# Minibinder substitutions against the acetolactate synthase small subunit

The target is a bacterial acetolactate synthase small subunit.

Target sequence: MEVKRHTIKLVVNNKPDVLARIAGVFSARGFNIESISANVTMDPNVTKIRIVTMGDTSTVTKIQNQLKKLVDVLSVSHVRESKQGQREMILMQVKLTDKNRNDVMKAIDELQCKIVTRKSDYCILEATGSEEELEILVQRFDSLGIEDLSRSGVVAL

Starting binder: SESREERVRRLMMEMARVAEELARHYKKSLSPREIERLFEQEFKRLAEEFGLSDDPAVVELAKQLALSYLRRAIRAAS

A model of the two together, with the target as the first chain:
Amino acid sequence: MEVKRHTIKLVVNNKPDVLARIAGVFSARGFNIESISANVTMDPNVTKIRIVTMGDTSTVTKIQNQLKKLVDVLSVSHVRESKQGQREMILMQVKLTDKNRNDVMKAIDELQCKIVTRKSDYCILEATGSEEELEILVQRFDSLGIEDLSRSGVVAL
Amino acid sequence: SESREERVRRLMMEMARVAEELARHYKKSLSPREIERLFEQEFKRLAEEFGLSDDPAVVELAKQLALSYLRRAIRAAS
């Protein structure tokens, strides 16, 4: 059984009963959850829920089938990780020294980061991308000296 | 005895009642920031009371779902 990252998308009526049941389903199964977001849609009575979990495909399929049976769950789908329409914003504070300044500025240009703040001894950078794109970006700056990092979480359609 | 699943569902239903109560004060006595602070404080208290603090992933899921309902309740009250 191969363990993979899965993204489960739920569209649900925003009611206490169904939300309690969804929380209950995950508590009963010992599900390994990496991230969660719950966002209101243009209809405030409807909520989109995204859950990123690690597990084998058969286990995730069983959970999806259980969730589909709940009253007020309007849809359950499996979102592929590399698909267009998933974006995340990051802010990164990067140390500037005489030794690394040119390398930092080159990386900013190559990765097309926005400079939010520039000081003599640090800069704050903004970038938006998929989780994969942002991981590459963070890895590039990690060797240069990341002092602080904040991520928005994934927004998707 | 009450299972973990039952305790999580009870937590969610209790927090829904808290959300509705806090939302009734939105225009009268509480700012949105105060409402969310009180909500999160009560969520933490009840999660501990219900013995759920040892599963932080499930607690975070429950909190995010409960906040989604709080935001609906505030909107409905405005």
């Amino acid at each position: 059984m191969e363990v993979k990252r899965h993204t489960i998308k739920l569209v649900v009526n925003n009611k206490p009963d169904v939300l309690a049941r969804i929380a209950g389903v995950f508590s009963a199964r010992g599900f390994n959850i990496e991230s969660i977001s719950a966002n209101v849609t243009m209809d405030p009575n409807v909520t989109k829920i995204r859950i990123v979990t690690m597990g084998d495909t058969s286990t995730v399929t069983k959970i999806q089938n259980q969730l589909k049976k709940l009253v007020d769950v309007l849809s359950v789908s499996h979102v592929r990780e590399s698909k267009q329409g998933q974006r995340e914003m990051i802010l990164m504070q990067v140390k500037l020294t005489d030794k690394n300044r040119n390398d930092v500025m080159k990386a900013i240009d190559e990765l097309q980061c926005k400079i939010v703040t520039r000081k003599s001894d640090y800069c704050i950078l903004e970038a938006t991308g998929s989780e994969e794109e942002l991981e590459i970006l963070v890895q590039r700056f990690d060797s240069l000296g990341i002092e602080d990092l904040s991520r928005s979480g994934v927004v998707a359609l | 005895s009450e299972s973990r699943e039952e305790r999580v569902r009870r937590l969610m239903m209790e927090m829904a009642r808290v959300a509705e109560e806090l939302a009734r004060h939105y225009k009268k006595s509480l700012s949105p920031r105060e409402i969310e602070r009180l909500f999160e404080q009560e969520f933490k208290r009840l999660a501990e009371e219900f013995g759920l603090s040892d599963d932080p992933a499930v607690v975070e899921l429950a909190k995010q779902l409960a906040l989604s309902y709080l935001r609906r309740a505030i909107r409905a009250a405005s």

All structures and binding effects here are computed predictions, and experiments might show something different.

## 1. E5R and R72K

The mutant is strongly disfavored by the calculation, and no reliable complex emerges. Originally, binder E5 rests against target G24, while R72 hydrogen-bonds to target N14 and N45. E5R may add unwelcome positive charge where binder R9 already lies near target R21, though the two substitutions cannot be separated.

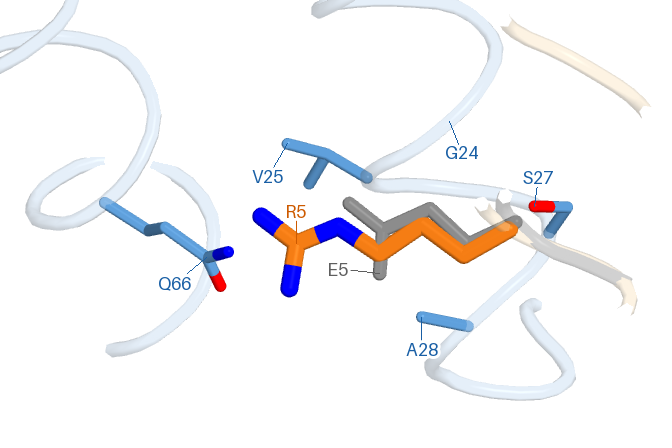
E5R, overlaid on the earlier pose near target G24 and S27, with the old side chain gray, the new one orange and target residues blue. These views use one predicted model apiece and draw its polar contacts as dashes; the text counts only contacts that most of the models share.

## 2. L61V and Q64M

The calculation is essentially indifferent to this pair. In the binder's third helix, the shorter V61 loses target F26 and I51 but keeps I36 and picks up I33. M64 lies against I36 as the glutamine did. This nonpolar patch apparently tolerates some repacking.

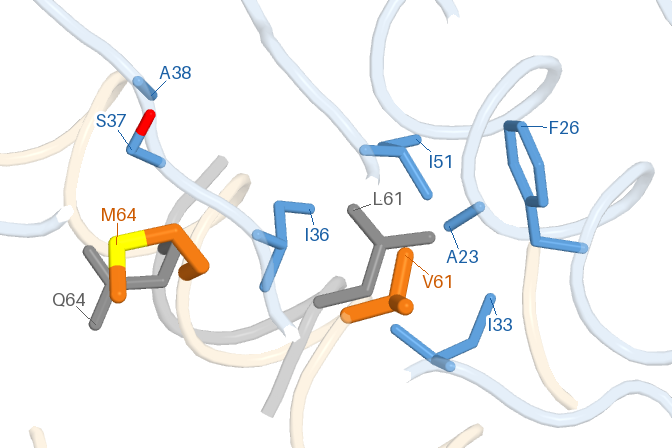
L61V and Q64M with target F26, I33, I36 and I51.

## 3. L65M and Y69Q

A large predicted loss follows, with no dependable pose. Binder L65 normally sits among target L19, I22, A23 and I49, and Y69 covers target P16. A more flexible chain and a polar amide may fit these nonpolar surfaces less well.

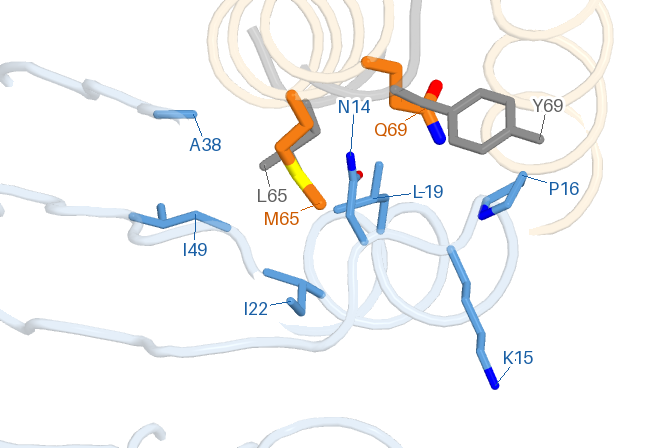
L65M and Y69Q with target P16, L19, I22 and I49.

## 4. L61M and R72N

This mutant is a poorer predicted binder. M61 trades target I51 for A23 and I33, while binder L65 loses target L19 and I22. N72 hydrogen-bonds to target T47, giving up arginine's bonds to N45 and the N14 backbone. Either disturbance could account for the loss.

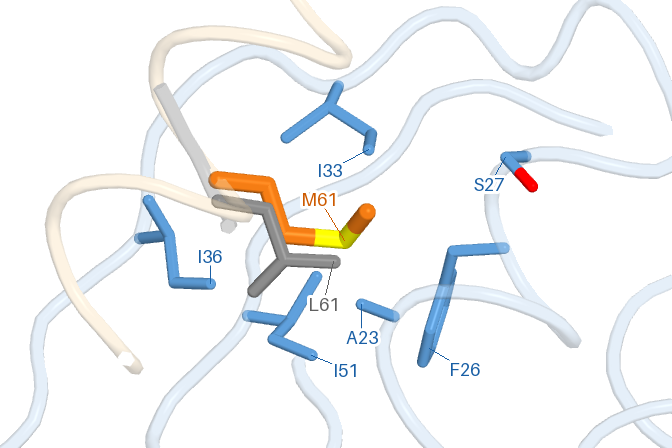
L61M with target A23, F26, I33, I36 and I51.

## 5. E5A and L61E

The result is far inferior by the score and cannot be placed reliably on the target. Alanine shortens the side chain facing target G24. The likelier problem is E61, which would bury a carboxylate against target F26, I36 and I51.

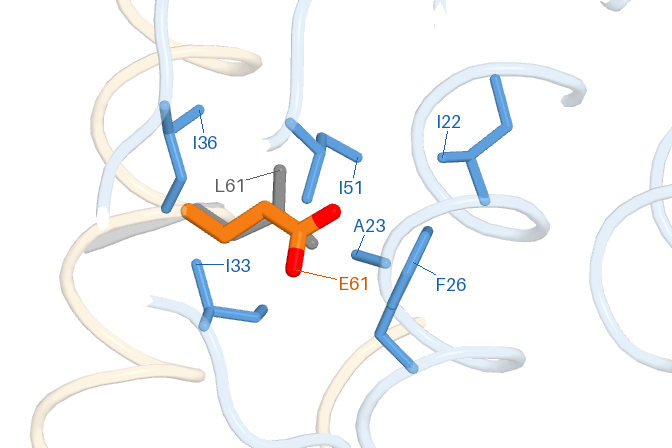
L61E, overlaid on the earlier pose beside target F26, I36 and I51.

## 6. R9E and R72K

The calculation favors this mutant, which becomes the best design so far. E9, in the first helix, keeps the packing against target A20 and R21 and replaces a like-charge encounter with a salt bridge to R21. K72 preserves the hydrogen bonds to target N45 and the N14 backbone. The charge reversal is the plausible source of the gain, although it is not tested alone.

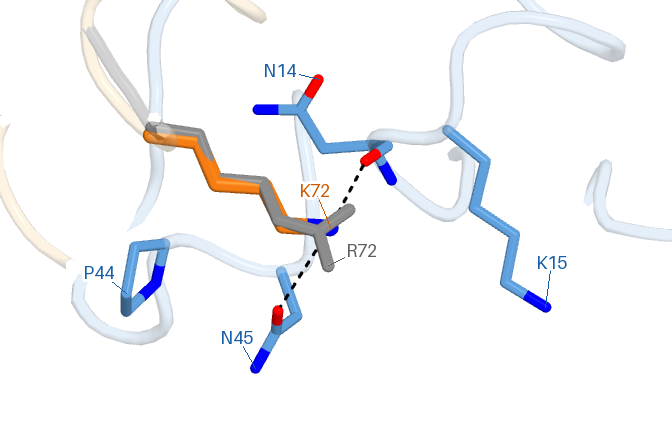
R72K with target N14, P44 and N45.

## 7. M13Q and L65M

Predicted binding falls sharply relative to the new best design. Q13 gains a hydrogen bond to target D17 but gives up methionine's packing on P16 and A20, probably a poor exchange. M65 touches the same target residues as leucine, so the contacts reveal no cost there, though both L65M mutants fare badly.

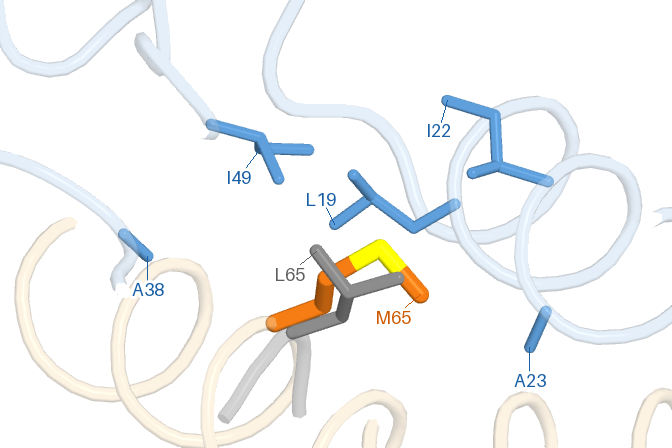
L65M with target L19, I22, A23 and I49.

## 8. E9V and L65R

This pair is heavily disfavored by the calculation, leaving the binding mode uncertain. Valine cannot form the salt bridge to target R21. Arginine would also push a long, charged side chain into the nonpolar pocket around target L19, I22 and I49.

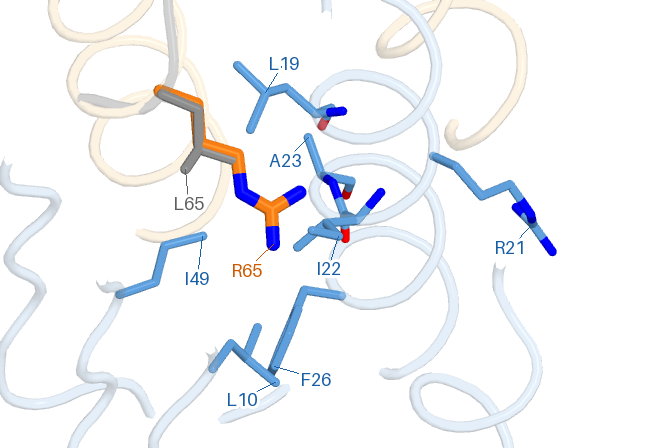
L65R, overlaid on the earlier pose among target L19, I22, A23 and I49.

## 9. A62M and S68A

There is no clear predicted gain or loss, and neither substitution is kept. M62 only grazes target A23, as alanine did. A68 loses the hydroxyl's hydrogen bonds to target N14 and T47 but retains the backbone bond to N14, suggesting that the hydroxyl is dispensable.

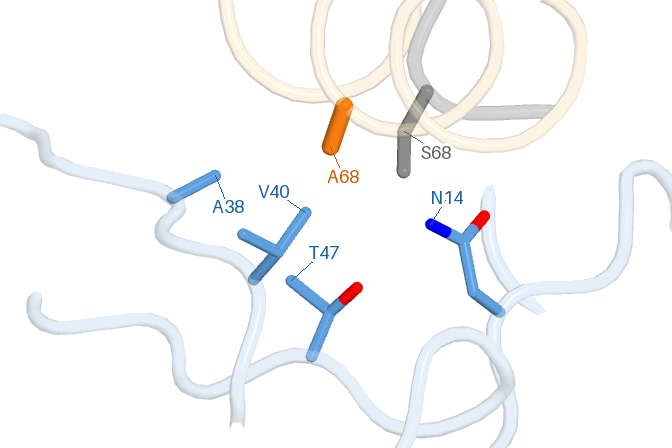
S68A with target N14 and T47.

## 10. E9L and S68D

The mutant is a much poorer predicted binder, without a trustworthy pose. Leucine removes the charge pairing with target R21. Aspartate brings bulk and charge to a spot near target N14 and T47 that may suit only small, neutral residues.

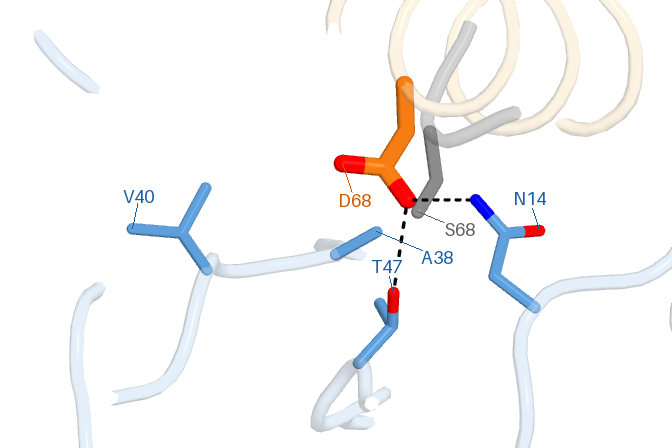
S68D with target N14, V40 and T47.

## 11. V58L and S68A

This combination is superior by the score and becomes the best design so far, retaining R9E and R72K. L58 lies against target S27 as valine did, and A68 keeps the backbone bond to target N14. Elsewhere, binder E9 gains target G24 and L61 gains target I33, while binder V8, A57 and E60 lose contacts. Since S68A made little difference alongside A62M, the larger leucine may help seat the binder, but the contacts offer no clear explanation.

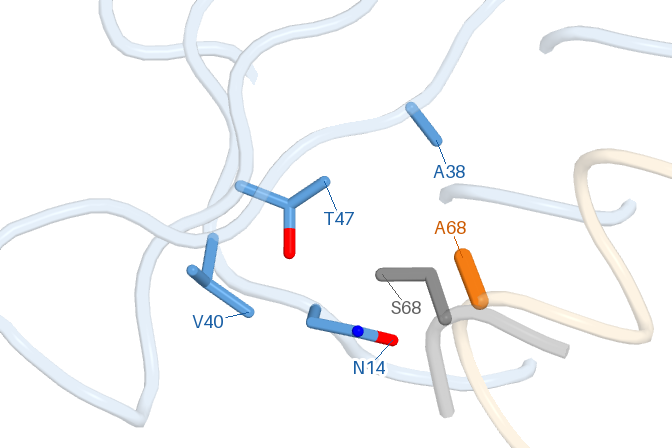
S68A with target N14, A38, V40 and T47.

## 12. Q64A and L65H

The predicted loss is large, and no convincing complex forms. Alanine trims away the side chain lying on target I36. Histidine would put a rigid, polar ring where leucine now contacts target L19, I22, A23, I36 and I49, probably the greater cost.

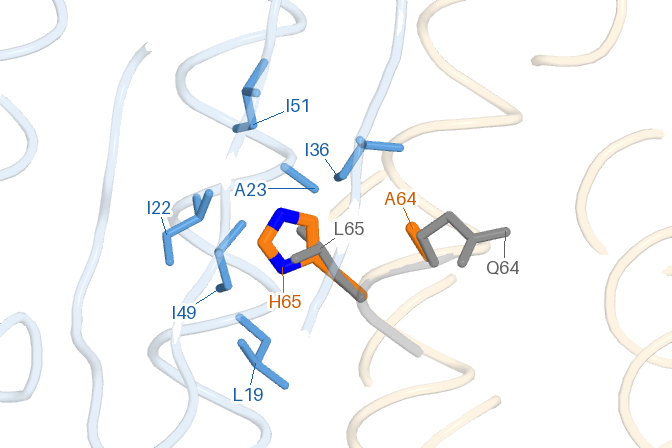
Q64A and L65H, overlaid on the earlier pose near target L19, I22, I36 and I49.

## 13. V8Y and L65E

By the score, this mutant is greatly inferior, and its placement is unresolved. Tyrosine may be too bulky where valine meets target A23. Glutamate would bury a charge in the leucine's pocket, which seems no more hospitable to acid than to base.

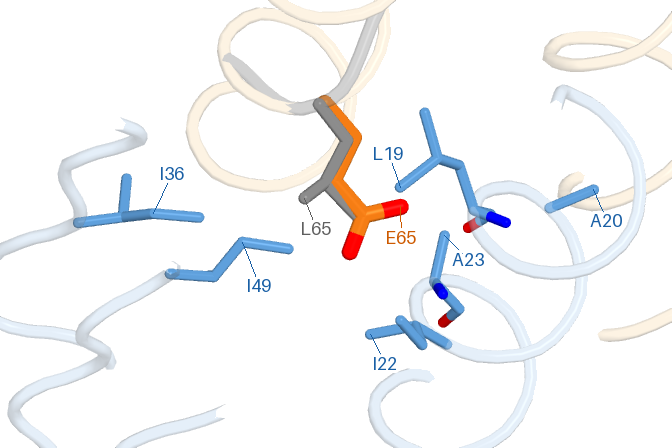
L65E, overlaid on the earlier pose among target L19, I22, A23 and I49.

## 14. A57S and E60M

The mutant is about level by the score and is not carried forward. Both original residues only skim the target. S57 now hydrogen-bonds to the backbone of target I33, and M60 lies across I33, S35 and I36. Extra contacts at this edge apparently add little.

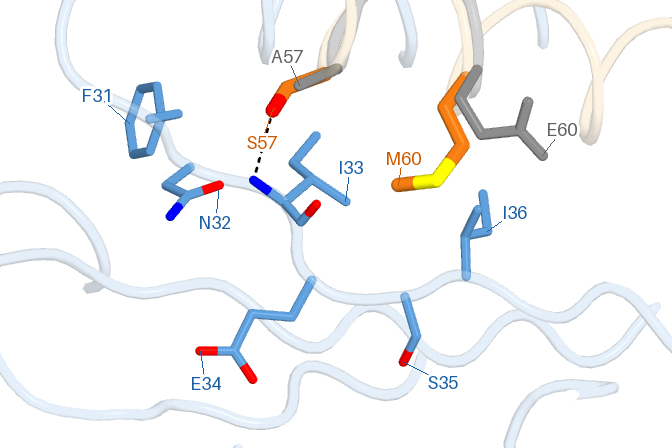
A57S and E60M with target I33, S35 and I36.

## 15. R4K and R75W

Predicted binding hardly changes, so the best design so far stands. K4 largely withdraws from target S27, while W75 settles against target P44, which arginine only brushed. These outlying positions may matter little, or their effects may cancel.

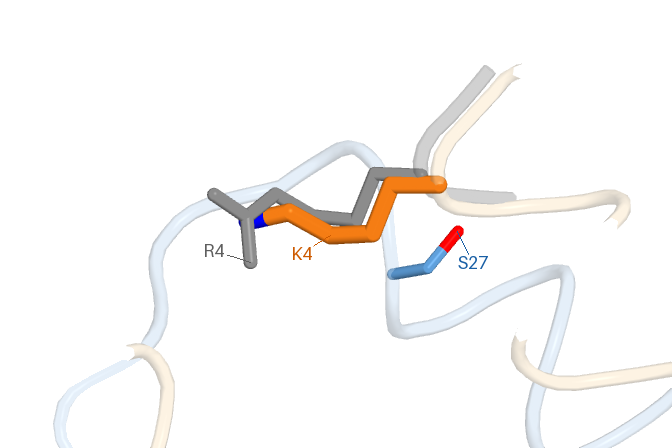
R4K beside target S27.

## 16. E9P and K72G

The calculation disfavors this mutant. P9 still touches target A20 and G24, but the salt bridge to R21 disappears, as does one that binder E5 had formed with the same arginine. G72 loses the hydrogen bond to the target N14 backbone and the packing on N45. Proline and glycine may also weaken their helices.

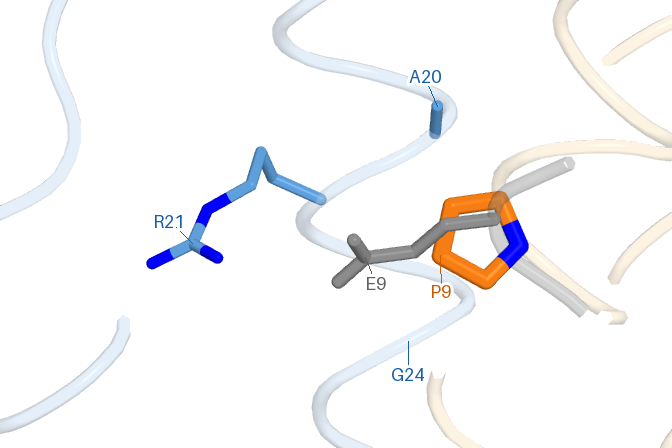
E9P with target A20, R21 and G24.

## What the predictions favor

The best design overall is mutant 11, a better predicted binder than the start, carrying R9E, V58L, S68A and R72K.

Final binder: SESREERVERLMMEMARVAEELARHYKKSLSPREIERLFEQEFKRLAEEFGLSDDPALVELAKQLALAYLRKAIRAAS

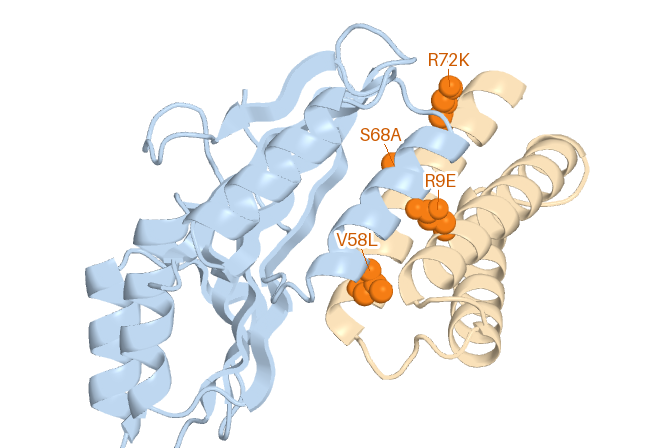
The final complex, with the target pale blue, the binder pale orange and the substituted side chains as orange spheres.

The predictions favor a nonpolar center on the binder's third helix. Leucine at 65 fills the pocket formed by target L19, I22, A23, I36 and I49, and every mutant replacing it fares far worse, though each carries a second substitution. Position 61 suits leucine or valine near target I36, with L58 alongside on target S27. Binder M12, M13, A16 and Y69 cover the patch around target P16, L19 and A20.

Around this center, the calculation favors glutamates at binder positions 5 and 9 to pair with target R21, a small neutral residue at 68, and a long hydrogen-bond donor such as lysine at 72 to reach the target N14 backbone. It argues against charged or polar residues at 61 and 65, positive charge near target R21, and proline or glycine at the helical contacts tested. Added contacts from binder positions 57, 60 and 75 bring no clear predicted gain.